Reshaping a minibinder for a Eubacterium single-stranded DNA-binding protein

The target is a single-stranded DNA-binding protein from Eubacterium, or possibly one domain of it: MLTNGVITHFEKLVGYRSKTYKAYFEKQDNSKNSKDGEKASHALFVAVPTLKELPFQNGDLIVIGKCSLKIDNTSEKAKSDSYRQLRNNCKVYTVSSVEPCLFGSKRMWHYELGCD

The starting design is a 73-residue minibinder: QRRARIFRRALLRAIINPTEDTEDAFEFLARALSRRELTEIFQAVAADSSLSSFQRRRASFYYRQYAESRYSQ

Predicted starting complex, target first:
């Protein structure tokens, strides 16, 4: 599968621990917004190539590129401060839909993420 | 003509509700079309107001996989 960069995924259920994935991603074009923009509109489309199940879930965070910032879970203050740092220094997308596409040709097996 | 029409139908099935059978048919038909034919079909799909923004971007994703990679040599 052709990719155009990497993403950093922060897994909500494990304290936003992060991992980088090669991906194809496409931002929504503001001049060409969907006519159904009130519904099911996503700011980011992501396809992640894989031969296995991946732990993507709604509520997870996505940053385009390799992000070295981490969420610090050692205290509530540390968590809140590191979360704020992440959002202040990066454009942070939130996963709102997850579609595993683990069928057809294996070279095209992927997850599709709709992000806001 | 006829092949392009069949491909457009297979593409619409794949972006609306992809399954193993739909993906296999789509992959075969996409290889049988020229870059010009693929571009014309994807442009028509991108303009189709009955599709959601996510569905149209899924179509753009498939176009880049089958048109761009084929002609990137």
């Amino acid at each position: 599968m052709l990719t155009n960069g990497v993403i950093t995924h922060f897994e909500k259920l494990v304290g936003y621990r992060s991992k980088t994935y090669k991906a194809y991603f496409e931002k929504q074009d503001n001049s060409k917004n969907s006519k159904d923009g009130e519904k099911a509109s996503h700011a980011l489309f992501v396809a992640v190539p894989t031969l296995k199940e991946l732990p993507f879930q709604n509520g997870d965070l996505i940053v385009i590129g390799k992000c070295s910032l981490k969420i610090d879970n050692t205290s509530e203050k540390a968590k809140s401060d590191s979360y704020r740092q992440l959002r202040n220094n990066c454009k942070v997308y939130t996963v709102s839909s997850v579609e595993p596409c683990l069928f057809g040709s294996k070279r095209m097996w992927h997850y599709e993420l709709g992000c806001d | 003509q006829r092949r392009a029409r069949i491909f457009r139908r297979a593409l619409l099935r794949a972006i609306i509700n992809p399954t193993e059978d739909t993906e296999d048919a789509f992959e075969f038909l996409a290889r049988a079309l020229s870059r010009r034919e693929l571009t014309e079909i994807f442009q028509a799909v991108a303009a189709d107001s009955s599709l959601s923004s996510f569905q149209r971007r899924r179509a753009s994703f498939y176009y880049r996989q089958y048109a761009e990679s084929r002609y990137s040599q």

The binder's fourth helix lies across target strands bearing Y24, E26, F45, H110 and E112. Its second helix sits beside a target loop, F103 to S105, which leads toward R107 and M108. All structures here are computed, and the effect of each substitution is inferred from those models rather than measured. Every substitution is in the binder, and each variant is compared with the parent sequence, the best design up to that point.

Suppose R57→K + R58→A were introduced. What would happen to binding?

Result: It would probably weaken a great deal, and the model cannot place the variant reliably. In the parent, R57 rests against the target's E26, Q28 and F45 and hydrogen-bonds to the backbone of H42, while R58 forms salt bridges with the target's E99 and E112. Lysine has less reach and fewer hydrogen-bond donors, and alanine has no charge, so either could be responsible.

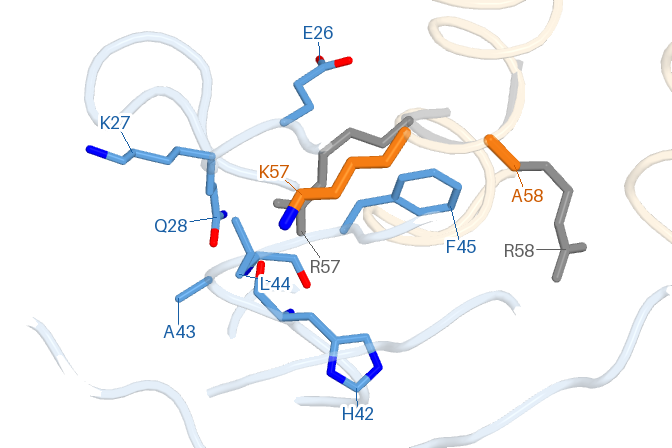
R57→K + R58→A overlaid on the parent's pose near target E26, Q28, H42 and F45, with old side chains in gray, new ones in orange and target residues in blue. Here and below, any dashes link polar atoms that lie close in one sampled model; the text goes by what most predictions agree on, which may be fewer bonds.

Which label fits E27→W: beneficial, detrimental or neutral?

Result: Strongly detrimental, by prediction, with no trustworthy pose. E27, on the second helix, forms a salt bridge with the target's R107. Tryptophan replaces that flexible acid with a large, rigid ring system, which may fit poorly against this polar edge of the site.

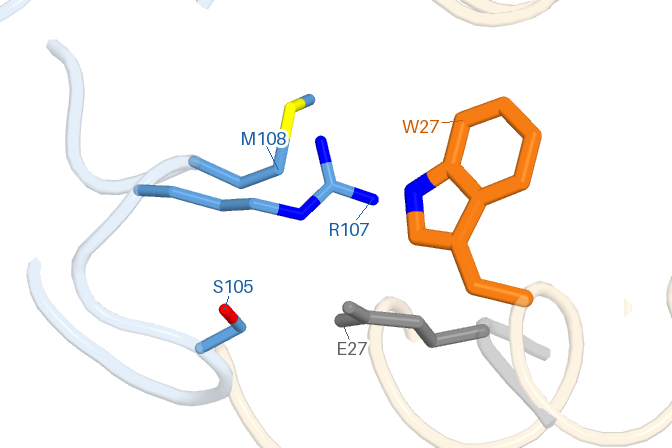
E27→W overlaid on the parent's pose beside target S105, R107 and M108.

What's the binding verdict on F61→S + Q65→E?

Result: Unfavorable, with much weaker predicted binding and an uncertain placement. F61 covers a largely hydrophobic target patch of M1, Y24, F45, A47, M108 and H110. Q65 touches the target's L2 and M108 and hydrogen-bonds to the L2 backbone. Serine would leave the patch uncovered and glutamate would put a charge beside greasy side chains, though their effects cannot be separated.

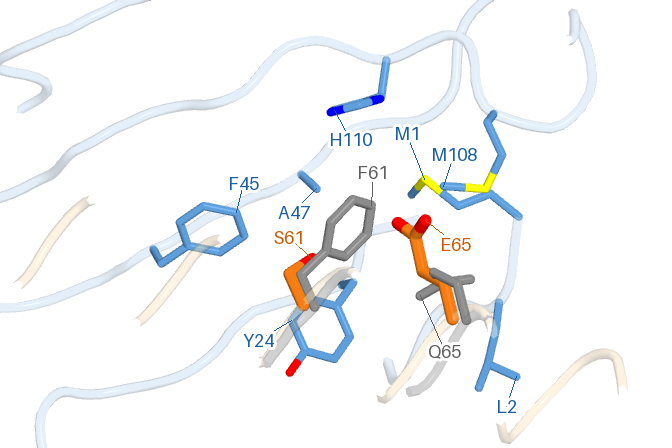
F61→S + Q65→E overlaid on the parent's pose among target L2, Y24, F45, A47, M108 and H110.

Gain, loss or no change from A14→Y + S60→R?

Result: A large predicted gain. A14, on the first helix, has no lasting contact, whereas Y14 reaches the target's F103. S60 hydrogen-bonds to the target's E26, and R60 forms salt bridges with both E26 and D29. The binder's R57 also picks up hydrogen bonds to the target backbone at E26 and A43. Ring against ring and positive against negative are both plausible contributors, and both substitutions enter the parent sequence.

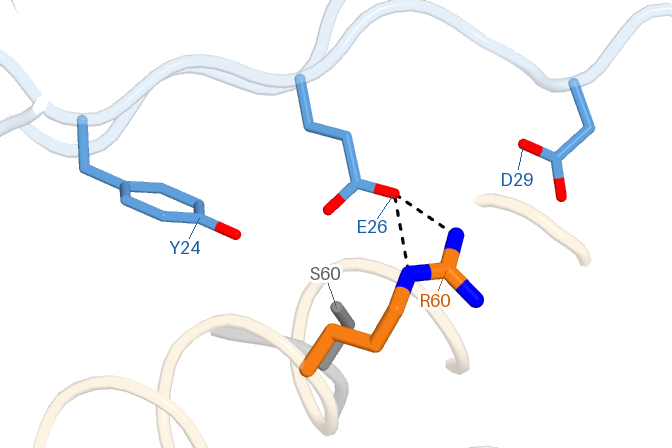
S60→R with target Y24, E26 and D29.

Does R64→K + Q65→V affect how the binder binds the target?

Result: It seems to, as predicted binding improves. K64 lies against the target's L2 and Y24, as the arginine did. V65 gives up glutamine's backbone hydrogen bond and sits against the target's L2, R107 and M108, where a compact nonpolar group may be at home. Farther off, the binder's Y14 and E23 leave the target's F103, and E23 hydrogen-bonds to S105 instead. The credit belongs to the pair, which is carried forward.

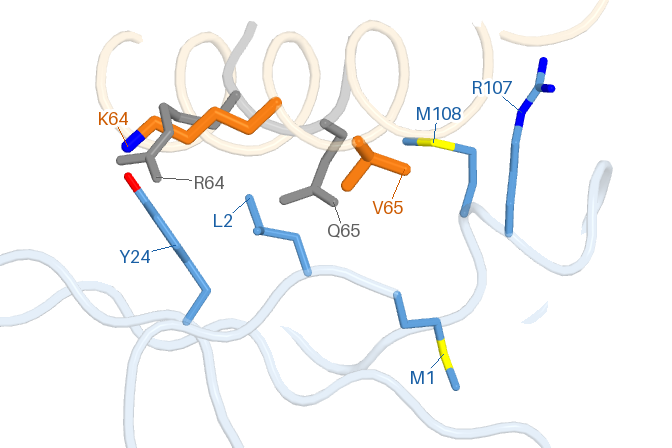
R64→K + Q65→V with target L2, Y24, R107 and M108.

Would E20→D + F54→Y push affinity up or down?

Result: Far down, according to the model, which finds no convincing pose. E20 leans on the target's F103, and F54 nestles among the target's H42, F45, L113 and G114. Aspartate might be too short to reach, or tyrosine's hydroxyl might find no room or partner. Both changes are chemically small, and either could be at fault.

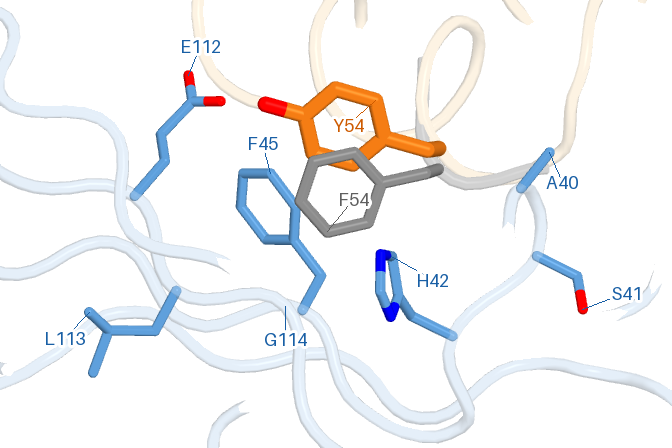
F54→Y overlaid on the parent's pose near target H42, F45, L113 and G114.

What would happen to binding with F54→I?

Result: It would probably weaken. I54 keeps the target's H42 and F45 and adds A40, but no longer reaches L113 or G114. The binder's F61 also loses touch with the target's F45, as R57 does with Q28 and E20 with F103. Since isoleucine is also hydrophobic, the pocket seems to need the length and flat shape of the phenyl ring.

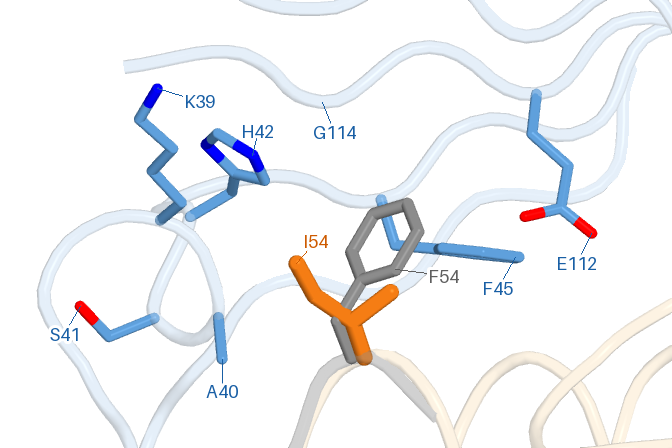
F54→I with target A40, H42, F45 and G114.

Is R60→K + Y62→H beneficial, detrimental or neutral?

Result: Predicted to be highly detrimental, with no dependable pose. In the parent, R60 pairs with the target's E26, and Y62 rests on the target's M108 and H110. Lysine keeps the charge but lacks arginine's forked tip, and histidine offers a smaller, more polar ring. Which matters more is unresolved.

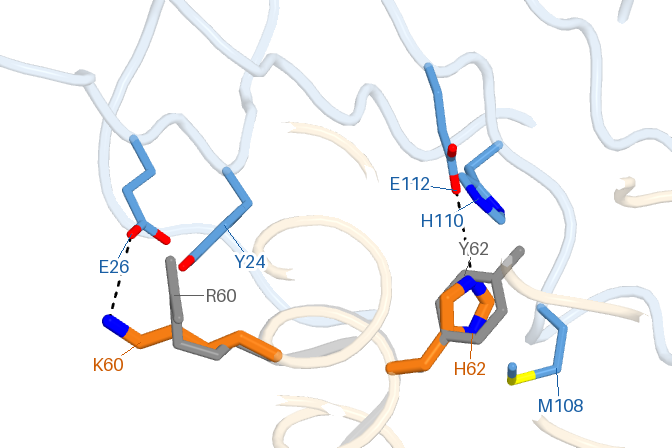
R60→K + Y62→H with target E26, M108 and H110.

What's the verdict on E23→A?

Result: Favorable, with stronger predicted binding. E23 hydrogen-bonds to the target's S105 and touches M108, while A23 sits against F103. The binder's P18 now meets F103 too, and E27 trades its salt bridge with the target's R107 for contact with G104 and a hydrogen bond to the S105 backbone. The smaller side chain may let the second helix settle onto the loop, and that salt bridge appears dispensable. A23 joins the parent sequence.

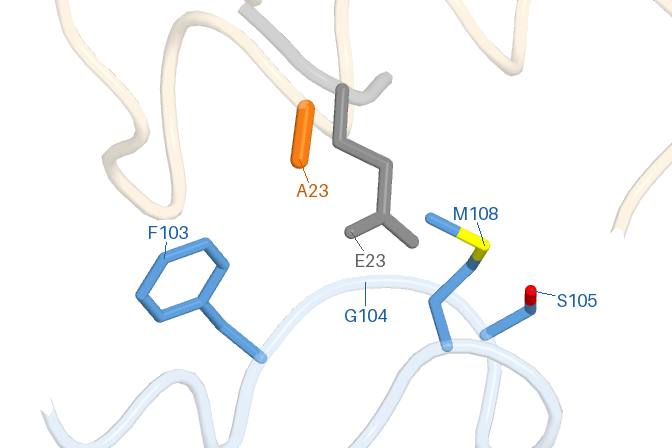
E23→A with target F103, G104, S105 and M108.

Does R58→D + R60→M bring a gain, a loss or no change?

Result: A large predicted loss, and the model is unsure where the binder sits. R58 lies on the target's F45 and pairs with E112, while R60 pairs with the target's E26. The variant removes both positive charges and would set an acid near E112, a likely mismatch for this acidic surface.

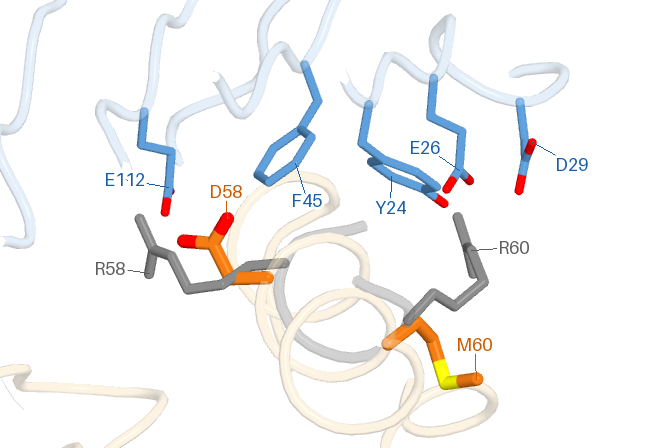
R58→D + R60→M overlaid on the parent's pose near target E26, D29, F45 and E112.

Does D48→E affect binding?

Result: It doesn't appear to in the prediction. Position 48 lies in a binder loop, and neither acid makes a consistent contact with the target. The binder's P18 slips off the target's F103 at no evident cost. The parent sequence keeps D48.

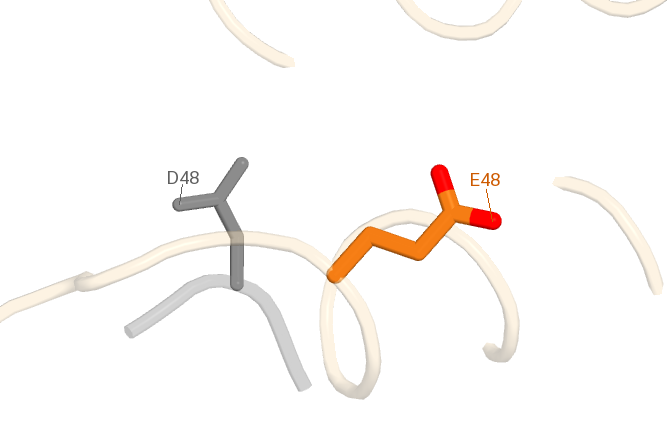
D48→E, with no target residue close enough to be drawn.

Which way would F54→L + F61→Y move affinity?

Result: Sharply down, the model predicts. Of the target residues around F54 (H42, F45, E112, L113 and G114), L54 keeps only F45. Y61 retains the target's Y24, F45, A47 and H110 but loses L2, and the binder's R57 lets go of the target's K27 and Q28. The emptied pocket at 54 is the more visible change, though this pair alone cannot assign blame.

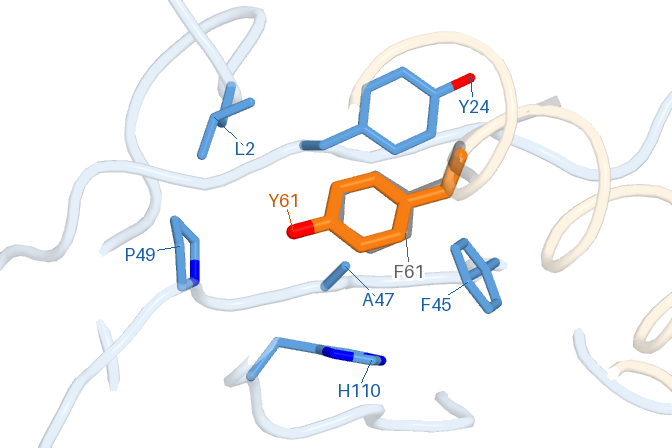
F61→Y with target L2, Y24, F45, A47 and H110.

Suppose F54→R + R60→E were introduced. How would binding respond?

Result: It would probably be far weaker. R54 hydrogen-bonds to the target's S97 and forms a salt bridge with E112, but leaves L113 and G114. E60 turns the attraction to the target's E26 into a meeting of like charges, and the binder's R57 loses its hydrogen bond to the E26 backbone. The new polar contacts apparently cannot offset the combined disruption.

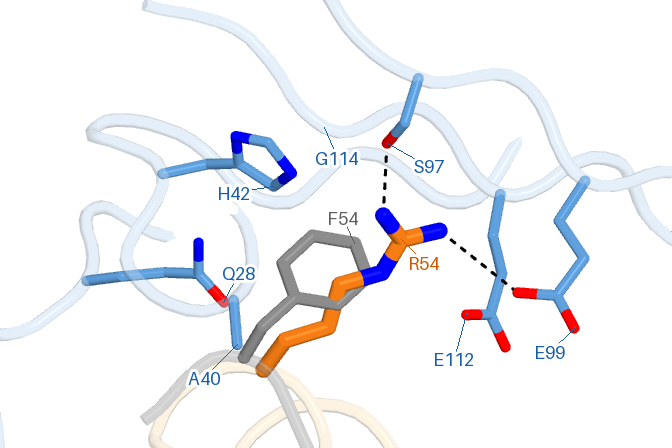
F54→R with target H42, S97, E112 and G114.

Which label suits R57→Y + E68→N: beneficial, detrimental or neutral?

Result: Severely detrimental in the prediction, with no credible placement. R57 hydrogen-bonds to the target backbone at E26 and H42 and lies along K27, Q28 and F45, an arrangement that a rigid tyrosine is unlikely to copy. E68 only grazes the target's L2. That makes position 57 the likelier cause, although it is not changed alone.

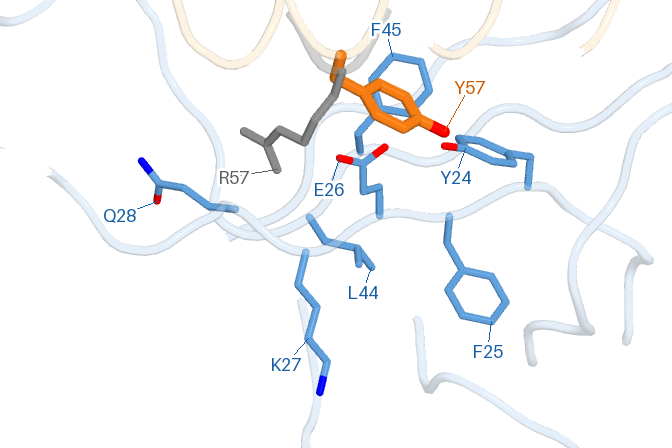
R57→Y overlaid on the parent's pose near target E26, K27, Q28 and F45.

What's the binding verdict on F61→Y by itself?

Result: Indifferent, with no real predicted change. Y61 touches the same target residues as F61: L2, Y24, F45, A47 and H110. The binder's Y62 gains contact with the target's H110, and K64 hydrogen-bonds to Y24, without evident benefit. This patch seems to accept a hydroxyl, which points to F54→L as the main cause of the earlier pair's decline. The parent sequence keeps F61.

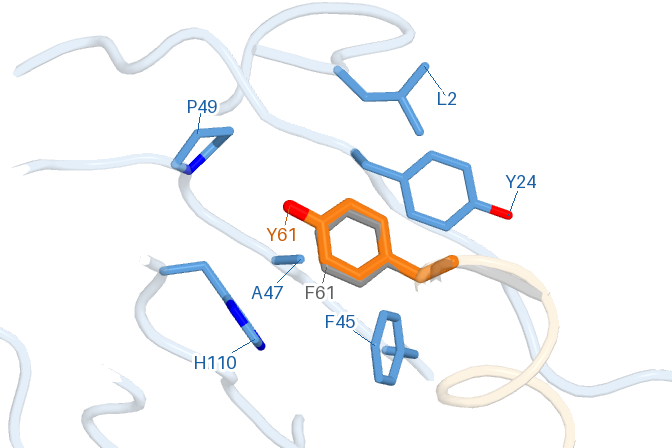
F61→Y with target L2, Y24, F45, A47 and H110.

Gain, loss or no change from Y66→F?

Result: A predicted loss. Y66 lies against the target's R107 and M108, while F66 keeps only M108. The binder's E27 also leaves the target's G104, and F61 leaves L2, though Y14 gains M108 and E68 bonds to the M1 backbone. The hydroxyl may help seat the ring beside R107, but no hydrogen bond from it is seen, so the contacts explain this only partly.

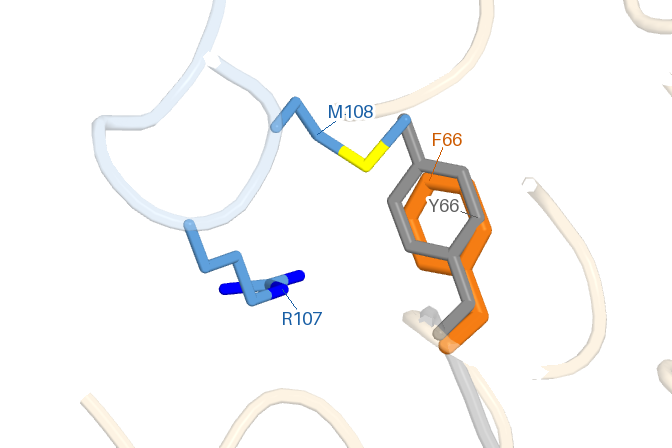
Y66→F with target R107 and M108.

Does S69→P affect how the binder binds?

Result: Apparently not, as predicted binding stays about level. S69 hydrogen-bonds to the target's R107, whereas P69 makes no lasting contact, and the binder's Y66 loses R107 as well. Proline usually disrupts helices, but may be tolerated this close to the end of the chain. The result also suggests that losing R107 is not enough to explain Y66→F. The parent sequence keeps S69.

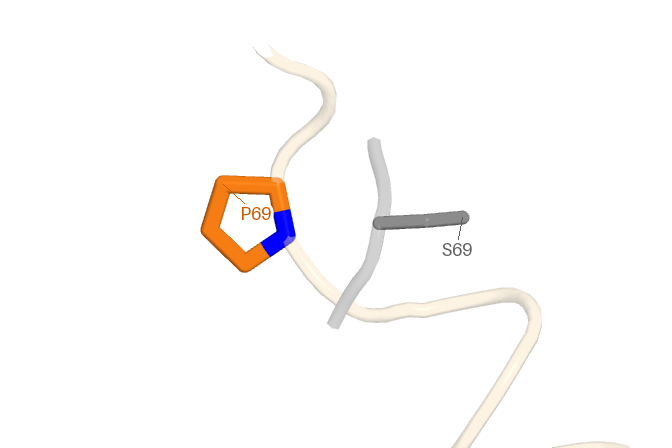
S69→P, with the parent binder overlaid on the variant's pose and no target residue close enough to be drawn.

The best design carries A14→Y + E23→A + S60→R + R64→K + Q65→V. It has a confidently modelled interface and is predicted to bind far better than the starting design: QRRARIFRRALLRYIINPTEDTADAFEFLARALSRRELTEIFQAVAADSSLSSFQRRRARFYYKVYAESRYSQ

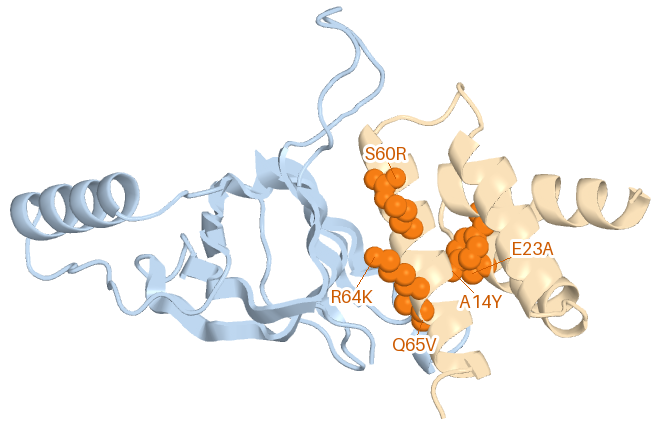
The whole final complex, with the target in pale blue, the binder in pale orange and side chains that differ from the start as orange spheres.

For this target, the predictions favor a fourth helix anchored by aromatic rings. Binder position 54 does best as phenylalanine, reaching from the target's H42 and F45 to L113 and G114. Position 61 takes phenylalanine or tyrosine over the target's Y24, F45, A47 and H110. Around them, the models favor arginine at 57 for the target backbone, at 58 for the target's E112 and at 60 for its E26, although these positions are only ever changed in pairs.

Toward the target's L2 and M108, the favored binder residues are K64 with V65, and tyrosines at 62 and 66. Against the F103 to S105 loop, the models prefer a small alanine at binder position 23, with E27 free to hydrogen-bond to the target's S105. Positions 48 and 69 tolerate the changes tried. The predictions argue against aliphatic replacements at 54, tryptophan at 27 and phenylalanine at 66, and, less directly, against a small polar residue at 61 or acids facing the target's E26 and E112.